Biochemist: The most distinctive residue of this site is a phenylalanine exposed on a target loop, with a leucine on each side and a proline beyond each leucine. The target is a flavodoxin-like domain-containing protein from Peptostreptococcaceae, possibly one domain of a longer chain, and the binder is an 80-residue helical miniprotein. Every structure and every outcome we discuss is computed from models of the two chains together; none is a measurement.
Target: MRTLIIYSSKTGNTKKMAYGIYEGLKDEYDLNIEDMDNIKDLSILDDYDTLVVGFWIDKGTANSLAKKFIKNIKNKNIALFATLGADPSSKHGQDVIKNMNRLADKSNCLIEVGIYNGLVDPKLLEKLKTKPPLFLPKPILNKMISSGEKSREPNEEDINDAIVRFSKALKKVS
Starting binder: SMVEYFERALERFSVEEVVAGAAESFRGILAEALGVDPDDEERVFETVRRELRRRGIELDESDVRAFARIVLAEVRRRLA

Modelled complex:
Amino acid sequence: MRTLIIYSSKTGNTKKMAYGIYEGLKDEYDLNIEDMDNIKDLSILDDYDTLVVGFWIDKGTANSLAKKFIKNIKNKNIALFATLGADPSSKHGQDVIKNMNRLADKSNCLIEVGIYNGLVDPKLLEKLKTKPPLFLPKPILNKMISSGEKSREPNEEDINDAIVRFSKALKKVS
Amino acid sequence: SMVEYFERALERFSVEEVVAGAAESFRGILAEALGVDPDDEERVFETVRRELRRRGIELDESDVRAFARIVLAEVRRRLA
């Protein structure tokens, strides 16, 4: 029926994924896209049967705004995607997926979940290298820099994977 | 240890959040320590220990004292 893509993005990674999905699916589905910050009243959701909700990972789960938003959704088909500053295939990524599966109220039908790479803020990594905080032990500092340098923005393969997965999920409920 | 503390934090939190939280904690602890006579080193230690506990940062005694010496050095630098 009608689908709304809703994203919450801090440094642009989730926004890039959300618009990639929108551009890939807009000709096949009745889609709109919205920044979660612009949704003041959940009554806008009454116009949509299906929601695709995107967010960034904070403390192993959805960021605070997205967690609150998803908690209040009722009686919808929901697909979730997230961007993660760590390897999506890692044990941490597996734990994130488990947490995402528990975000939505039981009244909803969770139709798809995906996690994708997100770039750790380059300004943070530069500061850690050039002006390391005195309170961080050197082994921890080195681990943070190494982990952050392995991070990357979502790429075409990530966006294409999301397009394929969410198209398949949308077909099942249409 | 401080290393173990941060390793556990990084298992649950992003690099960005761990850095930001640690920086906020250091600034808050330093602010409290600036209100203590730097020549009363044990009182500075007690202030740092209290503030670490209030923030849920559990360290053994040797790590608390090592961190308190860093805080004390910064207090003295700012008052000099």
Where do the two meet?

Structural biologist: That phenylalanine is the target's Phe135. In the starting model, the binder's Ala22, Ala23 and Phe26, all on helix 2, rest against it. Phe6 on helix 1 covers the target's Leu136, Pro137 and Ile140, and Leu10 meets the target's Met144. At the other end the surface turns polar: binder Glu16 hydrogen-bonds to the backbone of the target's Asp121, and Glu17 sits beside the target's Asp58 and Lys59.

Biochemist: Take G35K + A66H first, on helices 2 and 4. What do those positions touch?

Structural biologist: Neither Gly35 nor Ala66 has a steady target contact. The pair is predicted to strengthen binding, so this mutant becomes the current lead. Lys35 and His66 don't reach the target either, and Ala23 even loses its contact with Phe135. The contacts don't explain the gain, and the two changes can't be told apart.

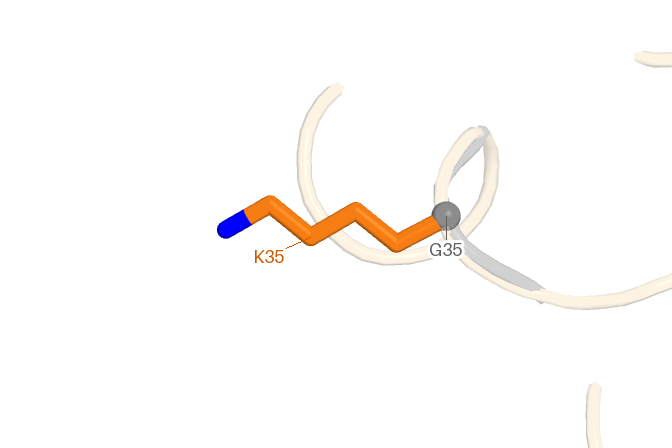
G35K, with the old side chain gray and the new one orange; no target residue is close enough to be drawn in blue. The close-ups each come from a single predicted structure, whose polar contacts are dashed; the text counts only contacts that most of the models share.

Biochemist: Next is R12Y, near the end of helix 1. What is Arg12 doing in the current lead?

Structural biologist: Its backbone hydrogen-bonds to the target's His92. The change is strongly disfavored by the calculation, and the lead stays as it was. Tyr12 has no placement the model trusts, so there are no new contacts to read. Losing arginine's positive charge may be part of the problem.

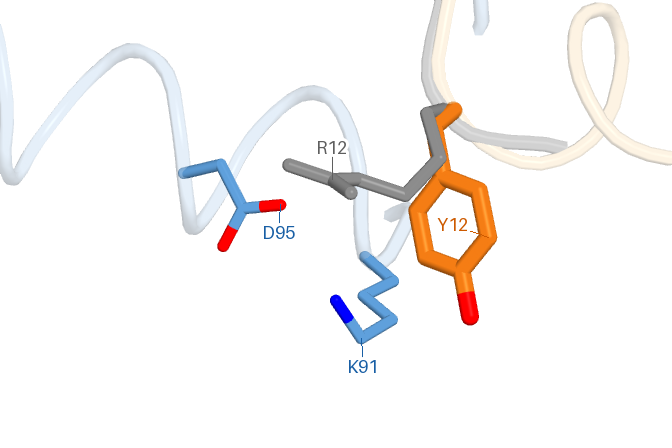
R12Y laid onto the earlier design's pose, with the target's Lys91 and Asp95.

Biochemist: Now L10F + F13Y. Leu10 lies against the target's Lys143 and Met144, while Phe13, in the loop after helix 1, covers Lys59 and Gly60. How does the pair do?

Structural biologist: It is predicted to weaken binding, so neither change is kept. Phe10 actually touches more of the target, adding Ile140 and Ser147, and Tyr13 keeps both of its neighbors. But binder Val19 loses Met144. Perhaps the bulkier ring at 10 crowds its surroundings, though this mutant alone can't assign the blame.

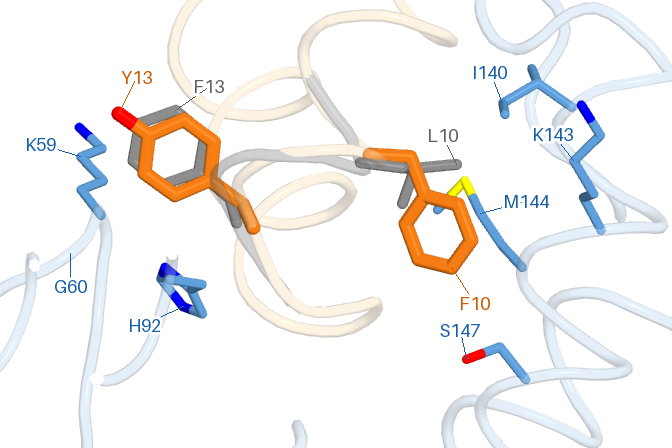
L10F + F13Y, with the target's Lys59, Gly60, His92, Ile140, Lys143, Met144 and Ser147.

Biochemist: Back to position 12 with R12Q. Glutamine is polar but uncharged. Is the His92 contact at risk?

Structural biologist: Not in the model, because that hydrogen bond comes from the binder's backbone, and it survives. Even so, the predicted effect is negative, and Arg12 remains in the lead. Elsewhere, Glu17 gives up its contact with the target's Ile57. Tyrosine and glutamine both lack arginine's positive charge, which fits both results, but no recorded side-chain partner confirms that reading.

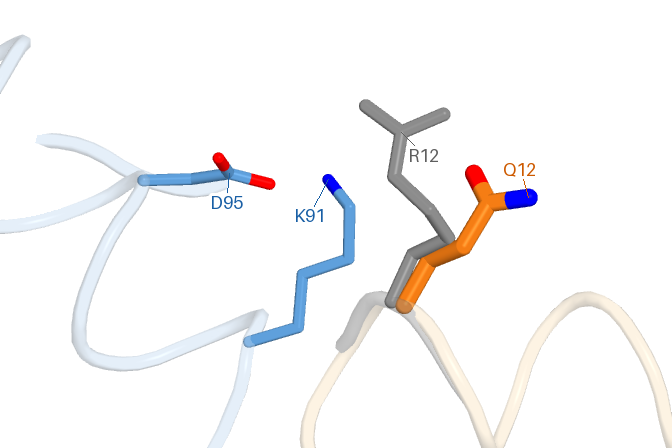
R12Q, with the target's Lys91 and Asp95.

Biochemist: What about I70A on helix 4? Ile70 rests on the target's Leu134, right beside Phe135.

Structural biologist: The calculation disfavors it, and the isoleucine stays. Ala70 still reaches Leu134, so the contact is thinned rather than lost. The likely reason is size: alanine offers much less greasy surface.

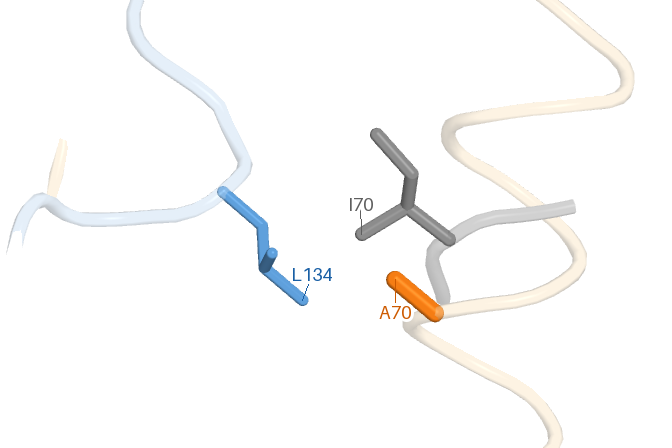
I70A, with the target's Leu134.

Biochemist: Then L10R. Leu10 sits on Lys143 and Met144, and arginine is long enough to reach past both. Does that help?

Structural biologist: No, it is predicted to weaken binding by a large margin, and the lead is unchanged. Arg10 does touch Ile140, Lys143 and Met144, but it brings a positive charge close to the target's Lys143, which is also positive. That repulsion is a plausible cause. Phe13 also loses Gly60 and Glu17 loses Ile57, while Glu7 gains Ile140.

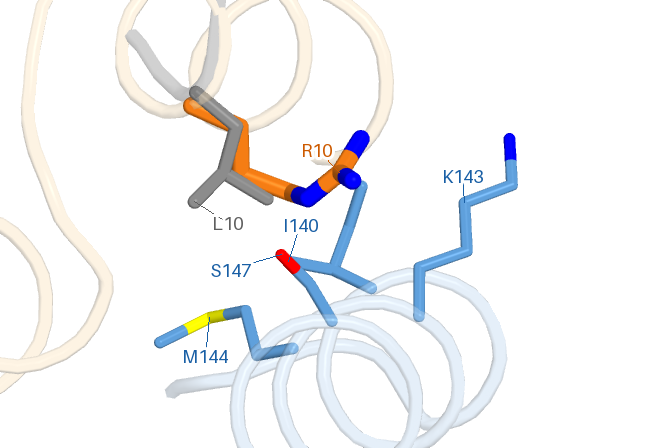
L10R, with the target's Ile140, Lys143, Met144 and Ser147.

Biochemist: Consider L10Y + F26W, one aromatic on each side of the hydrophobic patch. Leu10 has the contacts we know, and Phe26 stacks its bulk against Phe135.

Structural biologist: The predicted effect is strongly negative, and both original residues remain. Neither Tyr10 nor Trp26 is placed with any confidence. Both newcomers are larger than what they replace, so poor fit is possible, but the mutant doesn't show which change does the harm.

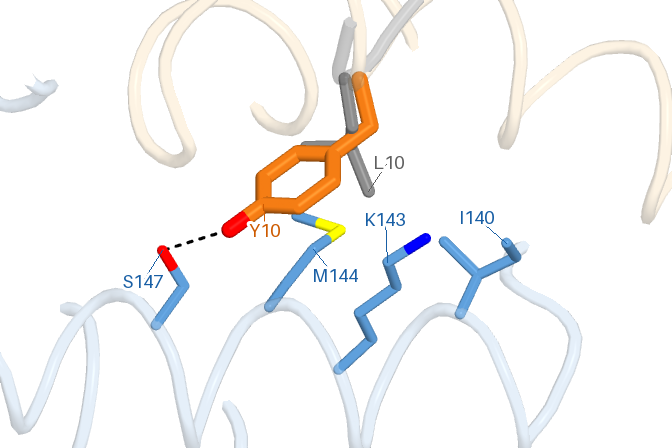
L10Y, with the target's Ile140, Lys143, Met144 and Ser147.

Biochemist: S14W + E17F puts two large aromatics near the polar end. What would they replace?

Structural biologist: Ser14 touches the target's Gly85. Glu17 does much more: it lies against Ile57, Asp58 and Lys59, and its side chain hydrogen-bonds to the backbone of Lys59 and Gly60 and to His92. The calculation disfavors the pair heavily, so the lead keeps Ser14 and Glu17. The model commits to no position for either new ring. Phenylalanine can't make glutamate's hydrogen bonds, which may matter, though Trp14 could share the blame.

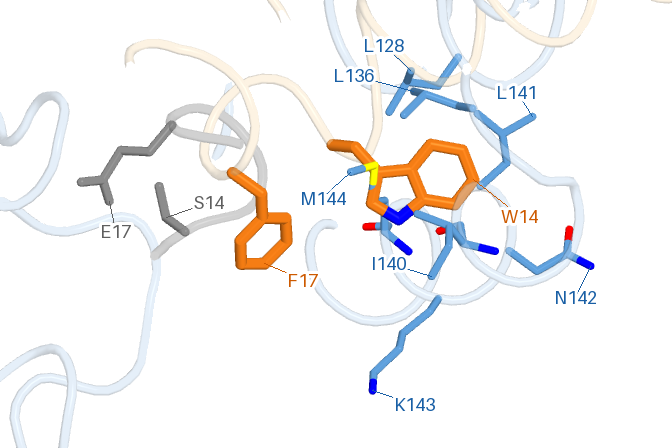
S14W + E17F laid onto the earlier design's pose, with the target's Leu128, Leu136, Ile140, Leu141, Asn142, Lys143 and Met144.

Biochemist: A subtler one is F6Y, which adds a single hydroxyl. Phe6 covers Leu136, Pro137 and Ile140. Does the extra polarity matter?

Structural biologist: It is predicted to weaken binding, and Phe6 stays. Tyr6 keeps all three contacts, and Ala22 gains Leu136. Against that, Phe13 loses Gly60, Ser14 loses Gly85 and Glu17 loses Ile57. A hydroxyl among such greasy neighbors is probably a poor match.

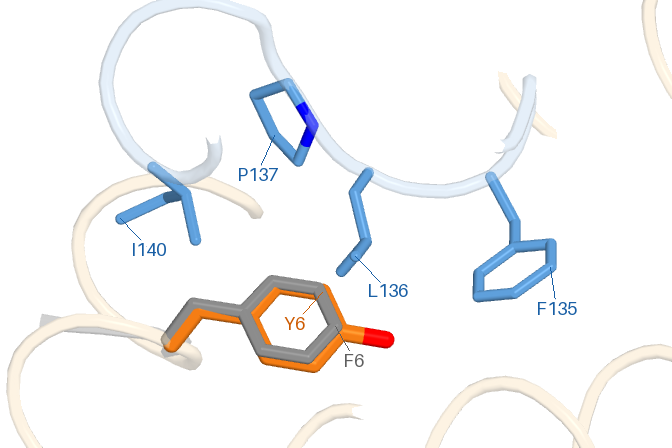
F6Y, with the target's Phe135, Leu136, Pro137 and Ile140.

Biochemist: And F26I, which keeps the position greasy but removes the ring facing Phe135?

Structural biologist: That mutant is disfavored too, and the lead doesn't move. Ile26 still touches Phe135, and Phe6 now reaches it as well. Since the contact persists, the loss may reflect the missing ring-to-ring pairing.

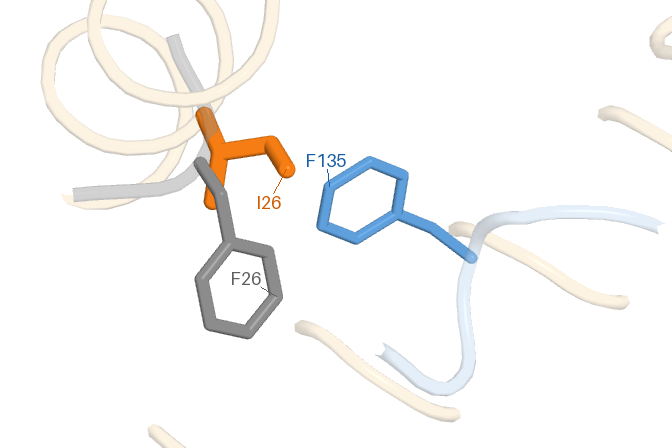
F26I, with the target's Phe135.

Biochemist: Try L10K, a slimmer positive side chain than arginine, again in place of the leucine on Lys143 and Met144.

Structural biologist: The predicted effect is negative, and large. The lead keeps Leu10. Lys10 gets no trustworthy placement, so there are no contacts to compare. Positive charge facing the target's Lys143 would again account for it.

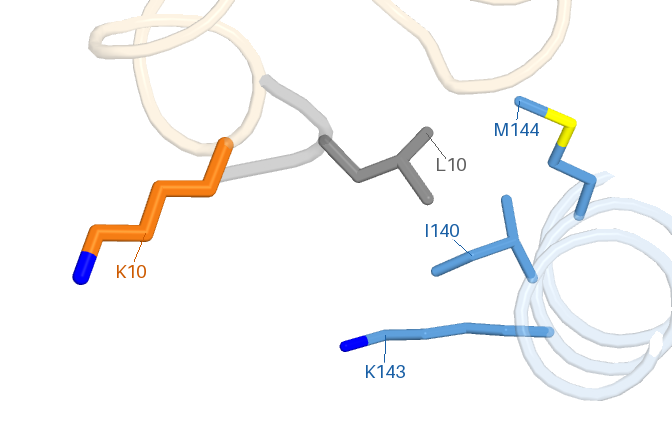
L10K laid onto the earlier design's pose, with the target's Ile140, Lys143 and Met144.

Biochemist: E16I + A22V makes helix 2 greasier at two points. What is there now?

Structural biologist: Glu16 lies on the target's Val120 and Leu124 and hydrogen-bonds through its side chain to the backbone of Asp121, despite sharing that residue's negative charge. Ala22 touches Phe135. Together the changes are predicted to weaken binding severely, and neither is carried forward. Ile16 and Val22 both lack a confident position. Isoleucine can't replace glutamate's hydrogen bond, but the effect of Val22 isn't isolated.

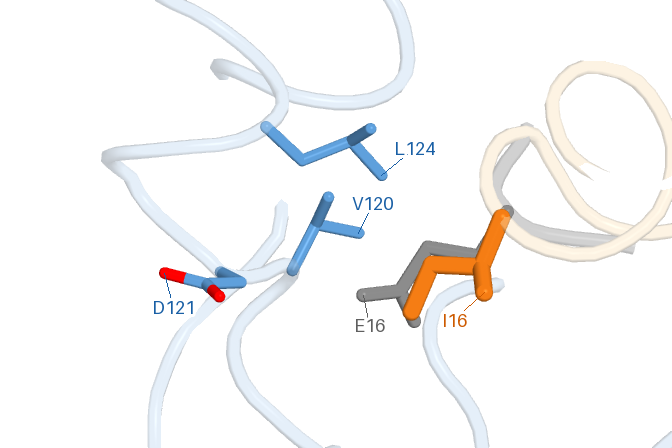
E16I, with the target's Val120, Asp121 and Leu124.

Biochemist: Now A22M on its own: a long, flexible side chain where the small alanine meets Phe135.

Structural biologist: The calculation favors it, and this mutant is the current lead from here on. Met22 touches Pro133, Phe135 and Leu136. Phe6 also reaches Phe135, Val15 reaches Ser147, and Val19 trades Met144 for Leu124. More greasy surface around the target's phenylalanine is the natural explanation.

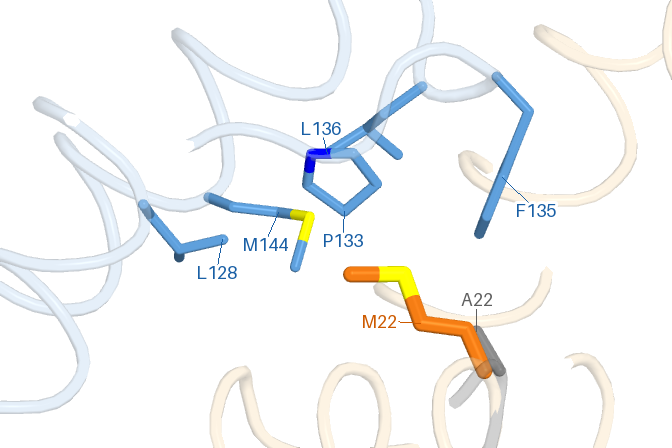
A22M, with the target's Leu128, Pro133, Phe135, Leu136 and Met144.

Biochemist: With Met22 in place, consider A20S. Ala20 has no steady contact. Could a serine find one?

Structural biologist: It does, yet predicted binding is essentially unchanged, so the lead keeps Ala20. Ser20 hydrogen-bonds to the target's Asp58, but Glu16 loses Leu124, and Met22 loses Pro133 and Leu136. The new polar contact may simply be offset by those losses.

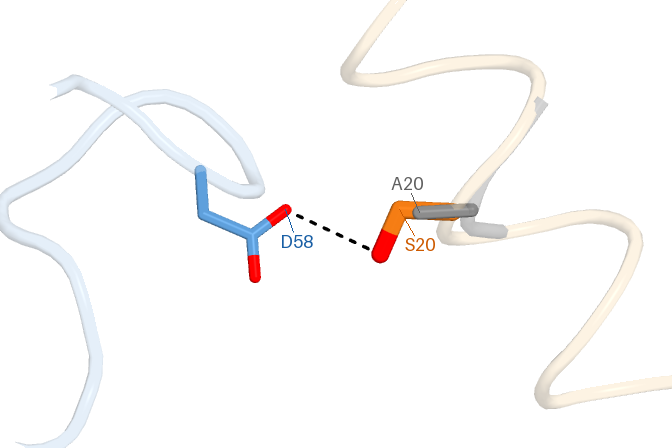
A20S, with the target's Asp58.

Biochemist: F13Y now comes alone. Phe13 rests on Lys59 and Gly60.

Structural biologist: The calculation sees no real difference, and Phe13 stays. Tyr13 holds the same two residues, so an aromatic ring seems to be enough here. That makes L10F the likelier culprit in the earlier double mutant, although the lead was different then.

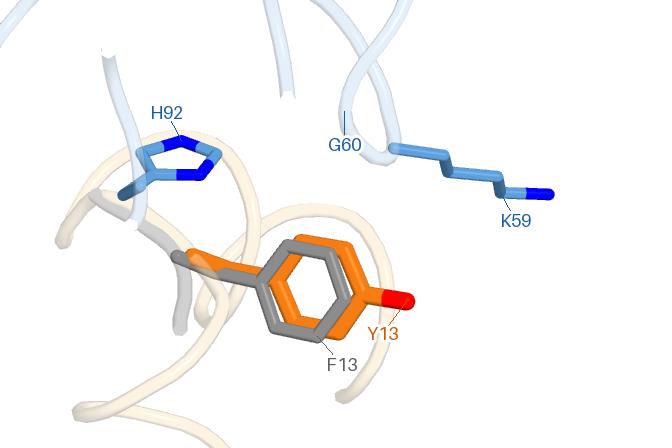
F13Y, with the target's Lys59, Gly60 and His92.

Biochemist: Y5L, on helix 1, swaps an aromatic for a smaller greasy residue. Does Tyr5 face the target?

Structural biologist: It has no steady contact there, and neither does Leu5. Predicted binding holds level, and the lead is not replaced. That is unsurprising for a position away from the interface.

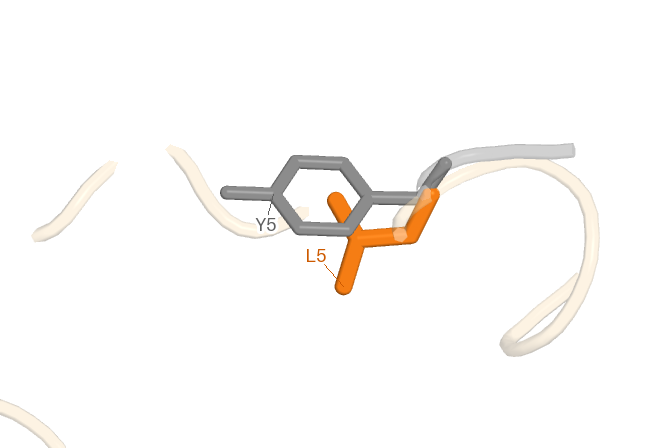
Y5L, with no target residue close enough to be drawn.

Biochemist: Last, L10Q + I70P. Leu10 is on Lys143 and Met144, and Ile70 now touches both Leu134 and Phe135.

Structural biologist: The pair is predicted to weaken binding greatly, so the lead stands. Gln10 keeps only Met144, and Pro70 has just a marginal touch on Phe135. Phe6 loses Pro137, and Met22 loses Pro133 and Leu136, while Glu17 gains Lys59. Both sites give up greasy contact, but their shares can't be separated.

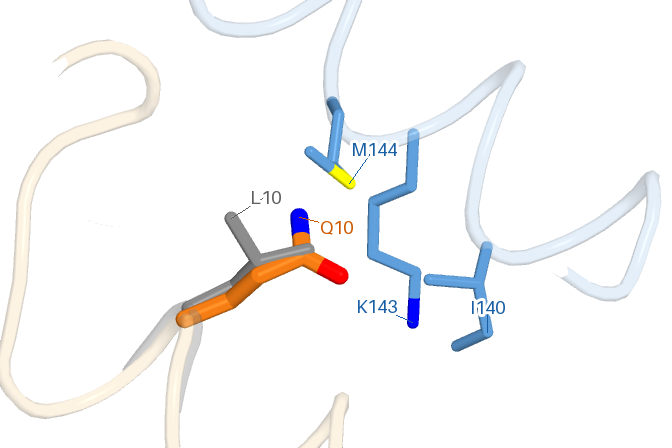
L10Q, with the target's Ile140, Lys143 and Met144.

Biochemist: So which design finishes best?

Structural biologist: The one carrying G35K, A66H and A22M, with a large predicted improvement over the start and a confidently modeled interface.
Final binder: SMVEYFERALERFSVEEVVAGMAESFRGILAEALKVDPDDEERVFETVRRELRRRGIELDESDVRHFARIVLAEVRRRLA

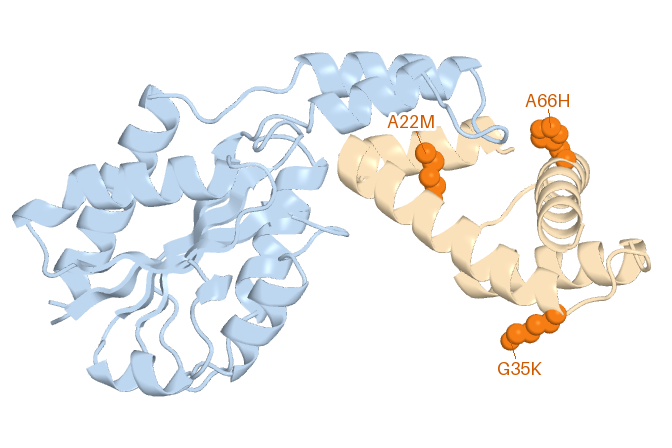
The whole final complex, target pale blue and binder pale orange, with the side chains that differ from the start as orange spheres.

Biochemist: What, then, does this target want from a binder?

Structural biologist: The predictions favor a greasy cluster around Phe135: a long, flexible methionine at 22, an aromatic phenylalanine at 26, and a full-sized isoleucine at 70. Next to it, position 6 wants a plain phenylalanine over Leu136, Pro137 and Ile140, without a hydroxyl.

Biochemist: And beside Lys143?

Structural biologist: Leucine at 10 is the best choice tried. Avoid positive charge there. Phenylalanine, tyrosine and glutamine also appear in disfavored mutants, but always alongside a second change, so those verdicts are softer.

Biochemist: The polar end?

Structural biologist: Keep glutamates at 16 and 17, which hydrogen-bond to the backbone of Asp121 and of Lys59 and Gly60. Replacing either with a greasy residue goes badly, though only in double mutants. Keep arginine at 12, even though its side chain's role is unclear, and an aromatic at 13, where phenylalanine and tyrosine serve equally well. Finally, don't judge by contacts alone: G35K + A66H is favored without touching the target, and some mutants that keep their contacts are still predicted to bind less well.